Antibody Fv edits against a Rap1a immunity protein

The target was a Rap1a immunity protein domain-containing protein from Pseudomonadota.

Target (residues unprefixed): MKLFLAFILAALIFSNNAYSQRAGIAGGAGANSCSDYLTHRQVQEHQQLELAYVSWIMGFLTGYNMMSSLPQLNSIPEYSAVISYLDRFCRDNSLLTVSDATTCMIGDLGGYRPAKCKLN

Starting Fv (H: heavy, L: light, each numbered sequentially): VH: EVQLQQSGAELVKPGASVKLSCTASGFSLTDYGMHWVKQRPEQGLEWIGRIYAGLNVIRYDPKFQGKATITADTSSNSAYLQVSSLTSEDTAVYYCARDIEHDFAMEYWGQGTSVTVSS VL: DIQMTQTTSSLSASLGDRVTISCRASQDIHDQLNWYQQKPDGTVKLLIYYADDLQSGVPSRFSGSGSGTDYSLTISNLEQEDVATYFCQQDLFVPYTFGGGTKLEIK

Computed backbone of the complex, before any changes:
Amino acid sequence: MKLFLAFILAALIFSNNAYSQRAGIAGGAGANSCSDYLTHRQVQEHQQLELAYVSWIMGFLTGYNMMSSLPQLNSIPEYSAVISYLDRFCRDNSLLTVSDATTCMIGDLGGYRPAKCKLN
Amino acid sequence: EVQLQQSGAELVKPGASVKLSCTASGFSLTDYGMHWVKQRPEQGLEWIGRIYAGLNVIRYDPKFQGKATITADTSSNSAYLQVSSLTSEDTAVYYCARDIEHDFAMEYWGQGTSVTVSS
Amino acid sequence: DIQMTQTTSSLSASLGDRVTISCRASQDIHDQLNWYQQKPDGTVKLLIYYADDLQSGVPSRFSGSGSGTDYSLTISNLEQEDVATYFCQQDLFVPYTFGGGTKLEIK
């Protein structure tokens, strides 16, 4: 009984750590699907929702520069350019997420370019 | 079909400026990066810079900052390279090249524009 | 700046040969390495990107390999149309520098 409980606790601790790292990668507006993003572009309160997406992306780009030894971004795109980029990306990739779009945006801005951004 | 048509050869005097054009067909400049590459006679390739018009991003080799100016006009689907304060070292063929979507490998190249700086 | 070194500036080989062109970066470039072919008429063509990805329309006799700082372009079964100058390029850090080139000739 006591040894069995110790194994269960250790397994839960390890599982939680793995899940926490993966869950911490995709949060907030960036976890939203491109389908949801496109829907939110058309609702009455679209300006507030757009600001949430753009702010999330700007924060992610800032974090990339602060925490990365990879190529630095030398500029942050303007609000309207981010929205235009998301509109184009999400129309062509409705099953992907805003986080996926941002990863590809980093490459287009001059940052690291993962092979997964080679989209059909 | 993707094509990059560059402007014709230039014969210019030292101290002047020249503006080279690169007109794209078969794709939109807002969706890809456009690079400029210099090649002096009998020499290798030298990267000048890149513009991604869709995000208004321009990057230069620091050696060309102030010497080269890269712009784009999305309405005419054209990119431009201006080279100022010309010297004999600017005599070269200048290429424009479109990269792969979301990558920087230069997939399609223009035919090159020859610039000759002579007194 | 990342220096890209192609130590062999000129190479002669026979039709049907297998040739290898080397390229070394002054630091790790994380496979962000491209190979270009420039024909004698000045025409430039992408052959390989991301170290070993073959560009669409390029014959399968071309292949890329390497990692870190050391990369290679291999041409198997050399053909007359392969007479050209070959350039490596890193595209990880600005400026996206080219190697000095390797001129390939047929004996």

All structures and binding outcomes below were predicted, not measured.

The first mutant was H:Asp103→Asn + L:Leu92→Trp + L:Tyr96→Lys. H:Asp103 had formed a salt bridge with Arg113, L:Leu92 had rested on Pro71, and L:Tyr96 had grazed Gly110. It was predicted to bind worse. H:Asn103 only packed against Arg113, L:Trp92 stayed on Pro71, and L:Lys96 found no steady partner. L:Asp91 also lost its salt bridge to Arg113, so poorer charge pairing there was a likely cause.

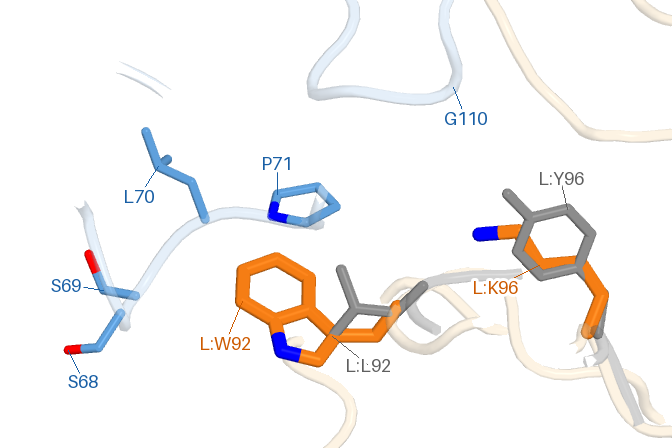
L:Leu92→Trp and L:Tyr96→Lys near Pro71 and Gly110, with old side chains gray, new ones orange and target residues blue. Only one of the repeated predictions is pictured each time, with dashes for its possible hydrogen bonds; some don't hold up in repeat predictions, and the text doesn't count them.

In H:Arg50→Gly + H:Glu101→Ile, the arginine had hydrogen-bonded to the Asp108 backbone, while the glutamate had no stable contact. Predicted binding was much weaker. The complex could not be modelled confidently, plausibly because glycine has no side chain to reach Asp108.

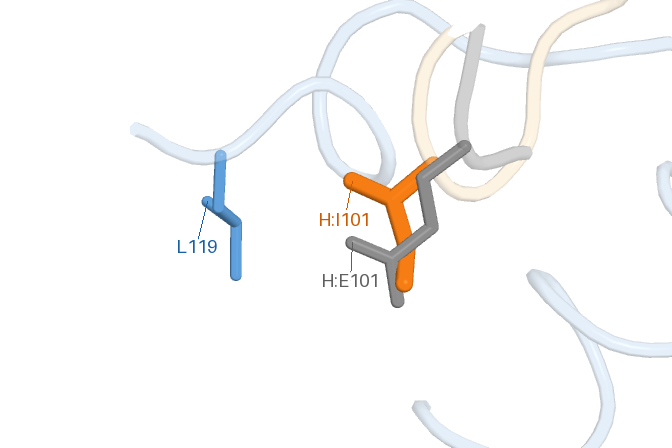
H:Glu101→Ile, shown with Leu119.

H:Leu55→Asp + L:Asp91→Trp replaced a leucine lying against Pro77, Tyr85, Met105 and Leu109, and an aspartate holding Arg113 by a salt bridge and a backbone hydrogen bond. The predicted effect was strongly negative, with no reliable binding mode. Burying a charge in a hydrophobic patch or leaving Arg113 short of an acidic partner could each explain this.

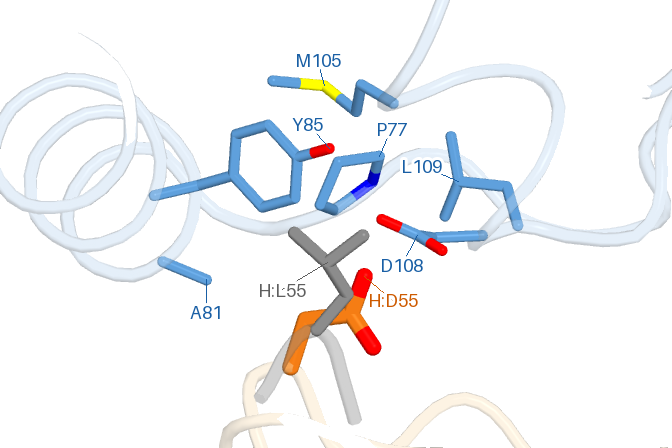
H:Leu55→Asp among Pro77, Tyr85, Met105 and Leu109.

Next came H:Asp31→Asn + H:Tyr52→Phe + H:Val57→Leu. The original residues had, respectively, paired with the charge of Arg88, leaned on Asp108 and touched Leu109. This mutant was predicted to bind far more weakly, and its placement was uncertain. Although conservative, the edits removed a charge and a hydroxyl and added bulk, any of which may have mattered.

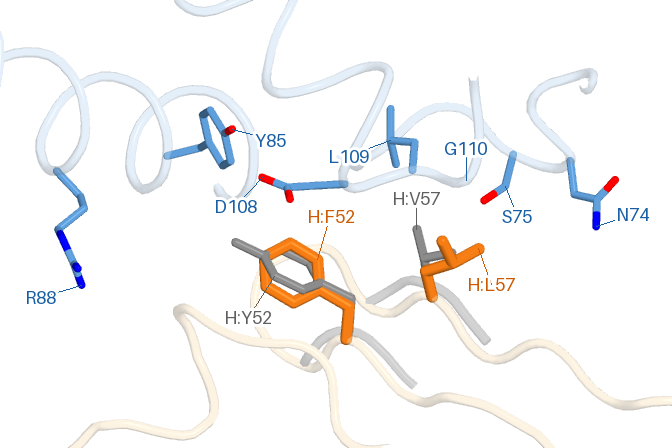
H:Val57→Leu and H:Tyr52→Phe near Tyr85, Asp108 and Leu109.

H:Tyr52→Thr + L:Phe93→Tyr + L:Tyr96→Phe altered rings that had packed against Asp108, packed against Pro71 and skimmed Gly110, in that order. The mutant was predicted to bind much worse, and no dependable complex emerged. Threonine probably could not cover the surface that H:Tyr52 had, though the light-chain edits may have contributed.

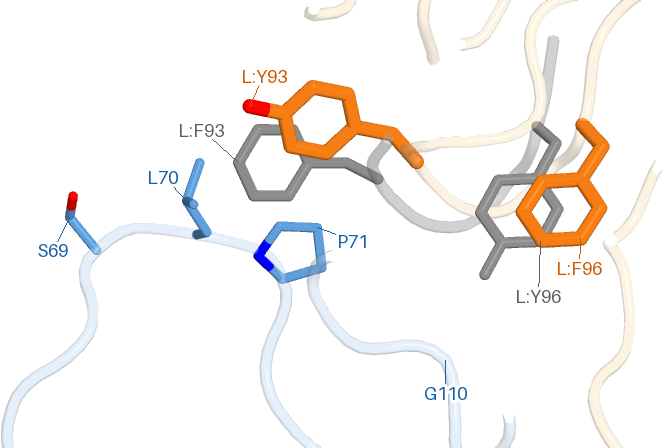
L:Phe93→Tyr and L:Tyr96→Phe near Pro71 and Gly110.

H:Tyr52→Lys + H:Leu55→Thr + H:Glu101→Trp changed the tyrosine on Asp108, the leucine in the hydrophobic patch and the unengaged glutamate. Predicted binding was far weaker, again without a credible geometry. Making both CDR-H2 residues more polar likely undermined their packing.

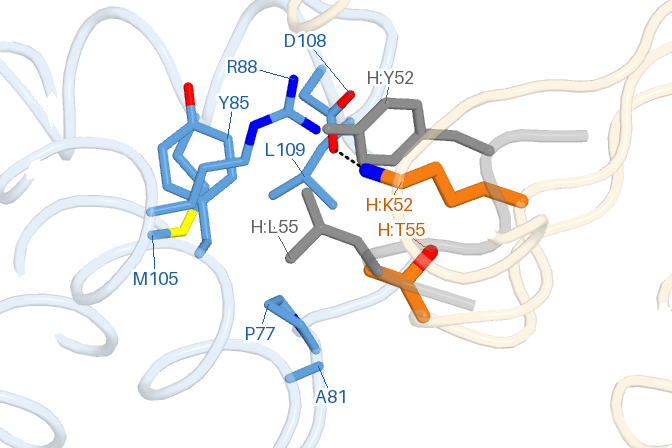
H:Leu55→Thr and H:Tyr52→Lys near Tyr85, Met105, Asp108 and Leu109.

The next mutant was H:His102→Gly + L:Gln32→Arg + L:Tyr50→Phe. H:His102 had touched Cys104 and Cys117 and hydrogen-bonded to Asp108, L:Gln32 had brushed Tyr112 and Arg113, and L:Tyr50 had no lasting contact. It was predicted to bind better and became the parent sequence. The Fv shifted, and H:Gly102 made a backbone hydrogen bond to Arg113. L:Arg32 bonded to the backbone of Arg113, Pro114 and Ala115 despite the like charge nearby, and L:Phe50 packed on Lys116. H:Arg50 gained a salt bridge to Asp108, while H:Asp103 lost its bridge to Arg113. Removing the histidine may have let the Fv settle against this target loop.

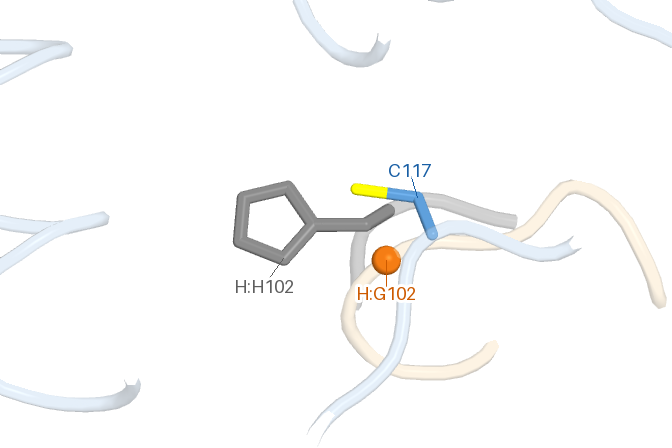
H:His102→Gly beside Cys117.

In H:Val57→Ser + L:His30→Lys, the valine had contacted Leu109, and the histidine had hydrogen-bonded to Tyr112 and lain on Pro114. The predicted effect was positive, and both edits were kept. H:Ser57 retained Leu109 and added a hydrogen bond to the Asp108 backbone, whereas L:Lys30 kept only Pro114. The small hydroxyl side chain was therefore the likelier source of the gain.

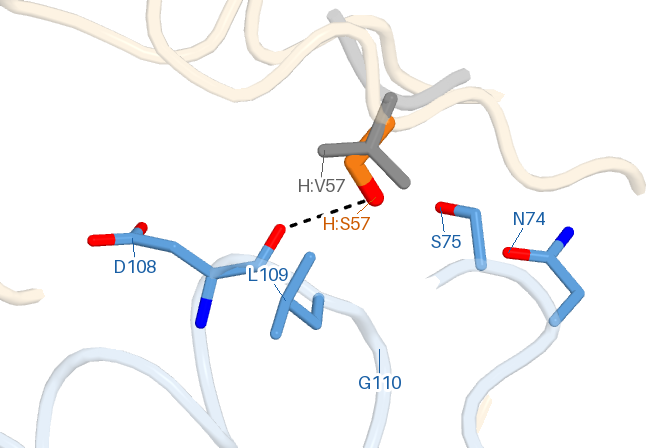
H:Val57→Ser beside Asp108 and Leu109.

H:Asp31→Ser + H:Leu55→Phe + L:Lys30→Asn replaced the acidic partner of Arg88, the leucine in the patch (now including Ala81) and the lysine on Pro114. This mutant was predicted to bind more weakly. H:Ser31 touched Arg88 without a salt bridge, and L:Asn30 hardly reached Pro114. H:Phe55 still occupied the patch, but H:Arg50 and H:Arg59 lost backbone bonds to Asp108 and Leu109. These losses apparently outweighed new hydrogen bonds from H:Ser57 and L:Arg32.

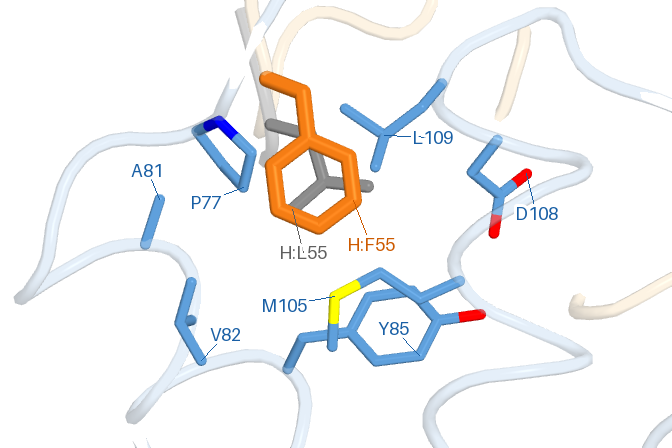
H:Leu55→Phe among Pro77, Ala81, Tyr85, Met105 and Leu109.

H:Leu55→Ile + H:Ser57→Asn + L:Lys30→Ala changed the same leucine and lysine, along with the serine bonded to Asp108. Predicted binding was much weaker, and no trustworthy arrangement was found. The branching of isoleucine or the extra size of asparagine may have fitted poorly around Leu109.

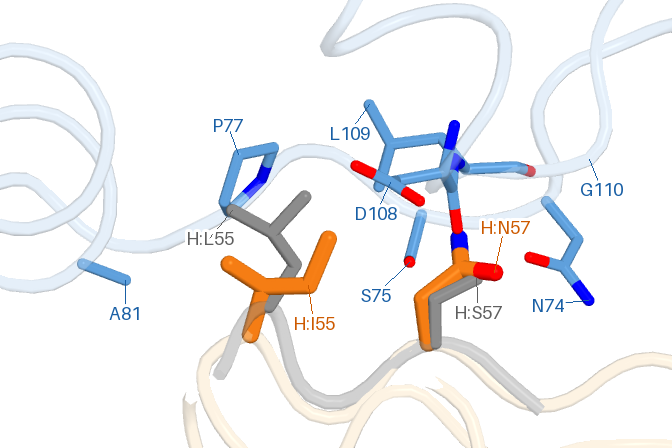
H:Leu55→Ile and H:Ser57→Asn near Pro77, Asp108 and Leu109.

In H:Ser57→Arg + H:Phe104→Lys, the serine had engaged Asp108 and Leu109, and the phenylalanine had lain against Gly107 and Arg113. The mutant was predicted to bind far worse and could not be placed with confidence. Arginine was probably too large for its site, and lysine would have brought positive charge close to Arg113.

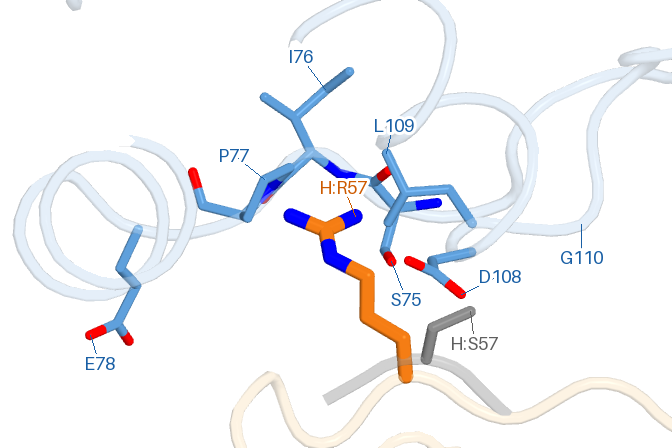
H:Ser57→Arg near Ser75, Asp108 and Leu109.

H:Asn56→Gly + H:Arg59→Gln + H:Asp103→Glu followed. H:Asn56 and H:Asp103 had only grazed Ser75 and Arg113, respectively, while H:Arg59 had bonded to the backbone of Gln72, Leu109 and Gly110 and touched Asn74. It was predicted to bind more tightly and became the parent sequence. H:Gly56 remained peripheral, and H:Gln59 kept Leu109 and Gly110. H:Glu103 formed a salt bridge with Arg113, packed on Lys116 and bonded to the Cys117 backbone. Its longer reach was a plausible explanation, although that edit was not tested alone.

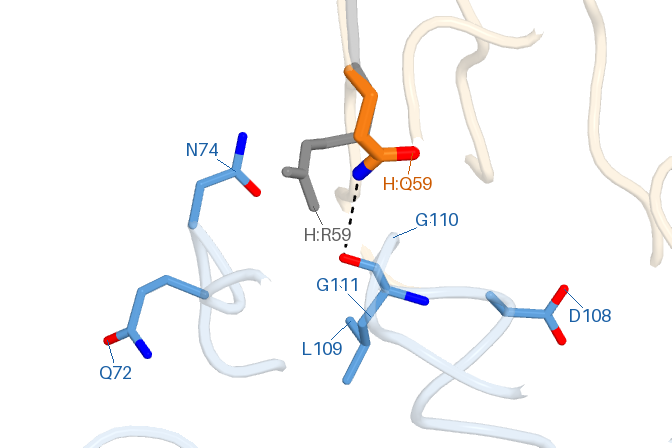
H:Arg59→Gln near Asn74, Leu109 and Gly110.

H:Gln59→Asn + L:Asp53→Glu + L:Leu92→Gln altered the glutamine bonded to Leu109, an aspartate paired with Lys116, and a leucine now resting on Tyr112 and Pro114. The predicted effect was negative. L:Glu53 preserved the salt bridge and L:Gln92 hydrogen-bonded to Tyr112, but H:Asn59 seemed too short to hold Leu109. Contacts from L:Leu92, L:Lys30 and L:Arg32 to Pro114 were also lost, which probably added to the cost.

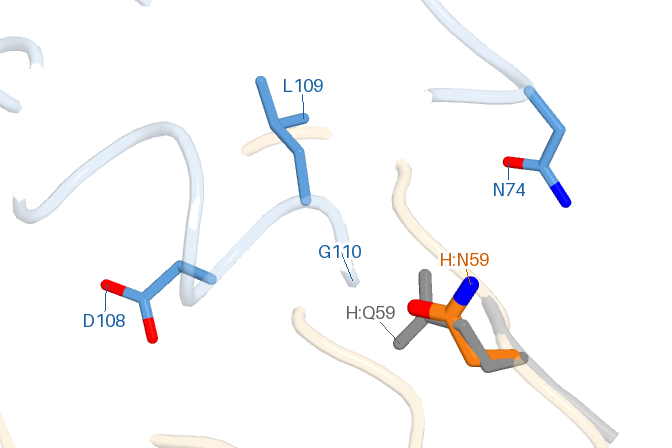
H:Gln59→Asn near Asn74, Leu109 and Gly110.

In H:Arg50→His + H:Gly54→Asn + H:Phe104→Ser, the arginine had held Asp108 by charge and a backbone bond, the glycine had skimmed Ala81, and the phenylalanine had covered Gly107 and Arg113. Predicted binding was far weaker. All the replacements made only glancing contact, and the salt bridges from H:Asp31 to Arg88 and H:Glu103 to Arg113 disappeared. Shortening the central side chains likely loosened the wider interface.

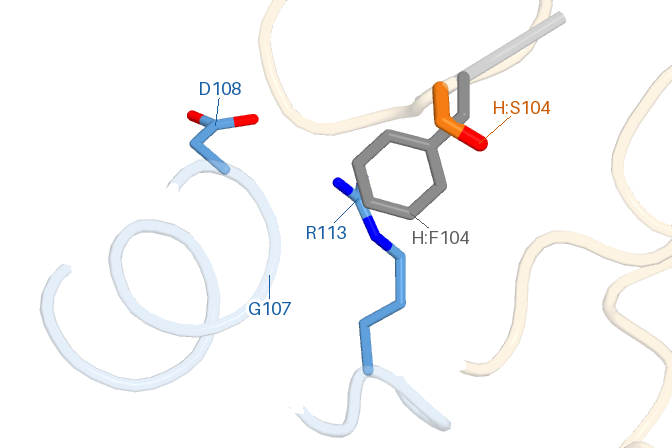
H:Phe104→Ser near Gly107, Asp108 and Arg113.

H:Gly54→Tyr + H:Gly102→Lys + H:Phe104→Gln replaced the glycine near Ala81, the glycine bonded to Arg113 and the same phenylalanine. The mutant was predicted to bind much worse. New contacts nevertheless formed: H:Tyr54 with Ser84, Tyr85 and Arg88, H:Lys102 with Tyr85, Phe89 and Cys117, and H:Gln104 with Gly107 and Asp108. Meanwhile H:Tyr52 lost Tyr85, H:Leu55 lost Met105 and H:Ser57 lost its Asp108 bond, suggesting that the added bulk displaced CDR-H2.

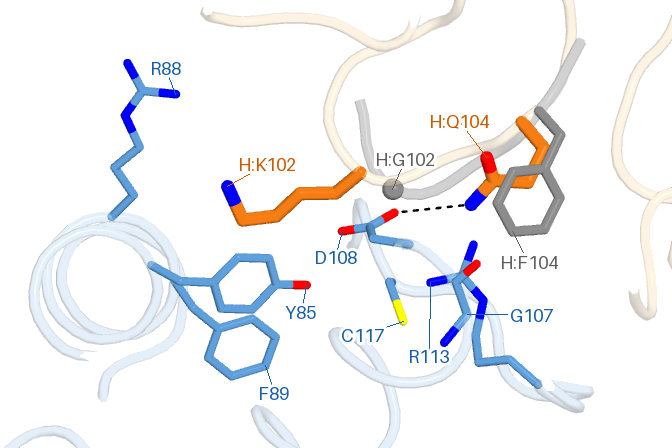
H:Gly102→Lys and H:Phe104→Gln near Tyr85, Gly107, Asp108 and Arg113.

The best design combined H:Asn56→Gly + H:Val57→Ser + H:Arg59→Gln + H:His102→Gly + H:Asp103→Glu + L:His30→Lys + L:Gln32→Arg + L:Tyr50→Phe. Its interface was modelled confidently, and it was predicted to bind far better than the starting Fv.

Best design: VH: EVQLQQSGAELVKPGASVKLSCTASGFSLTDYGMHWVKQRPEQGLEWIGRIYAGLGSIQYDPKFQGKATITADTSSNSAYLQVSSLTSEDTAVYYCARDIEGEFAMEYWGQGTSVTVSS VL: DIQMTQTTSSLSASLGDRVTISCRASQDIKDRLNWYQQKPDGTVKLLIYFADDLQSGVPSRFSGSGSGTDYSLTISNLEQEDVATYFCQQDLFVPYTFGGGTKLEIK

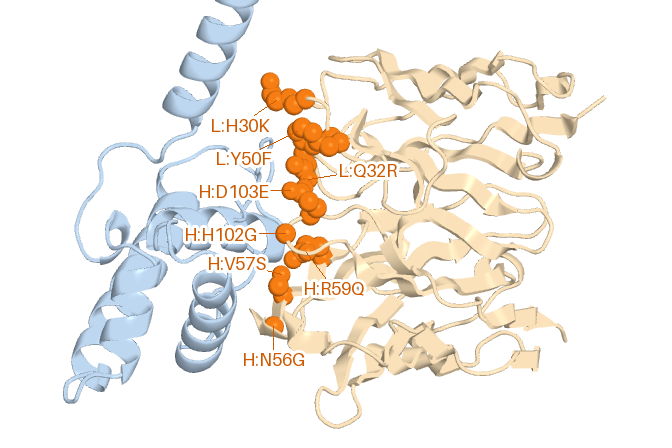
The final complex, with the target pale blue, the Fv pale orange and the changed side chains as orange spheres.

Because edits came in groups, individual preferences remain inferences. The predictions favored H:Leu55 in the hydrophobic patch around Tyr85, Met105 and Leu109, with aromatic H:Tyr52 beside it and H:Phe104 against Gly107 and Arg113. They favored complementary charges: H:Arg50 for Asp108, H:Asp31 for Arg88, H:Glu103 for Arg113 and an acid at L:53 for Lys116. The exposed target backbone suited hydrogen-bond donors of matching length, namely H:Ser57, H:Gln59 and L:Arg32, while L:Leu92, L:Phe93 and L:Phe50 supplied packing around Pro71, Tyr112, Pro114 and Lys116. The predictions argued against polar or differently shaped residues at H:55, larger ones at H:57, bulk at H:54 and H:102, loss of the H:104 ring, and removal of the charges facing Arg88, Asp108 and Arg113.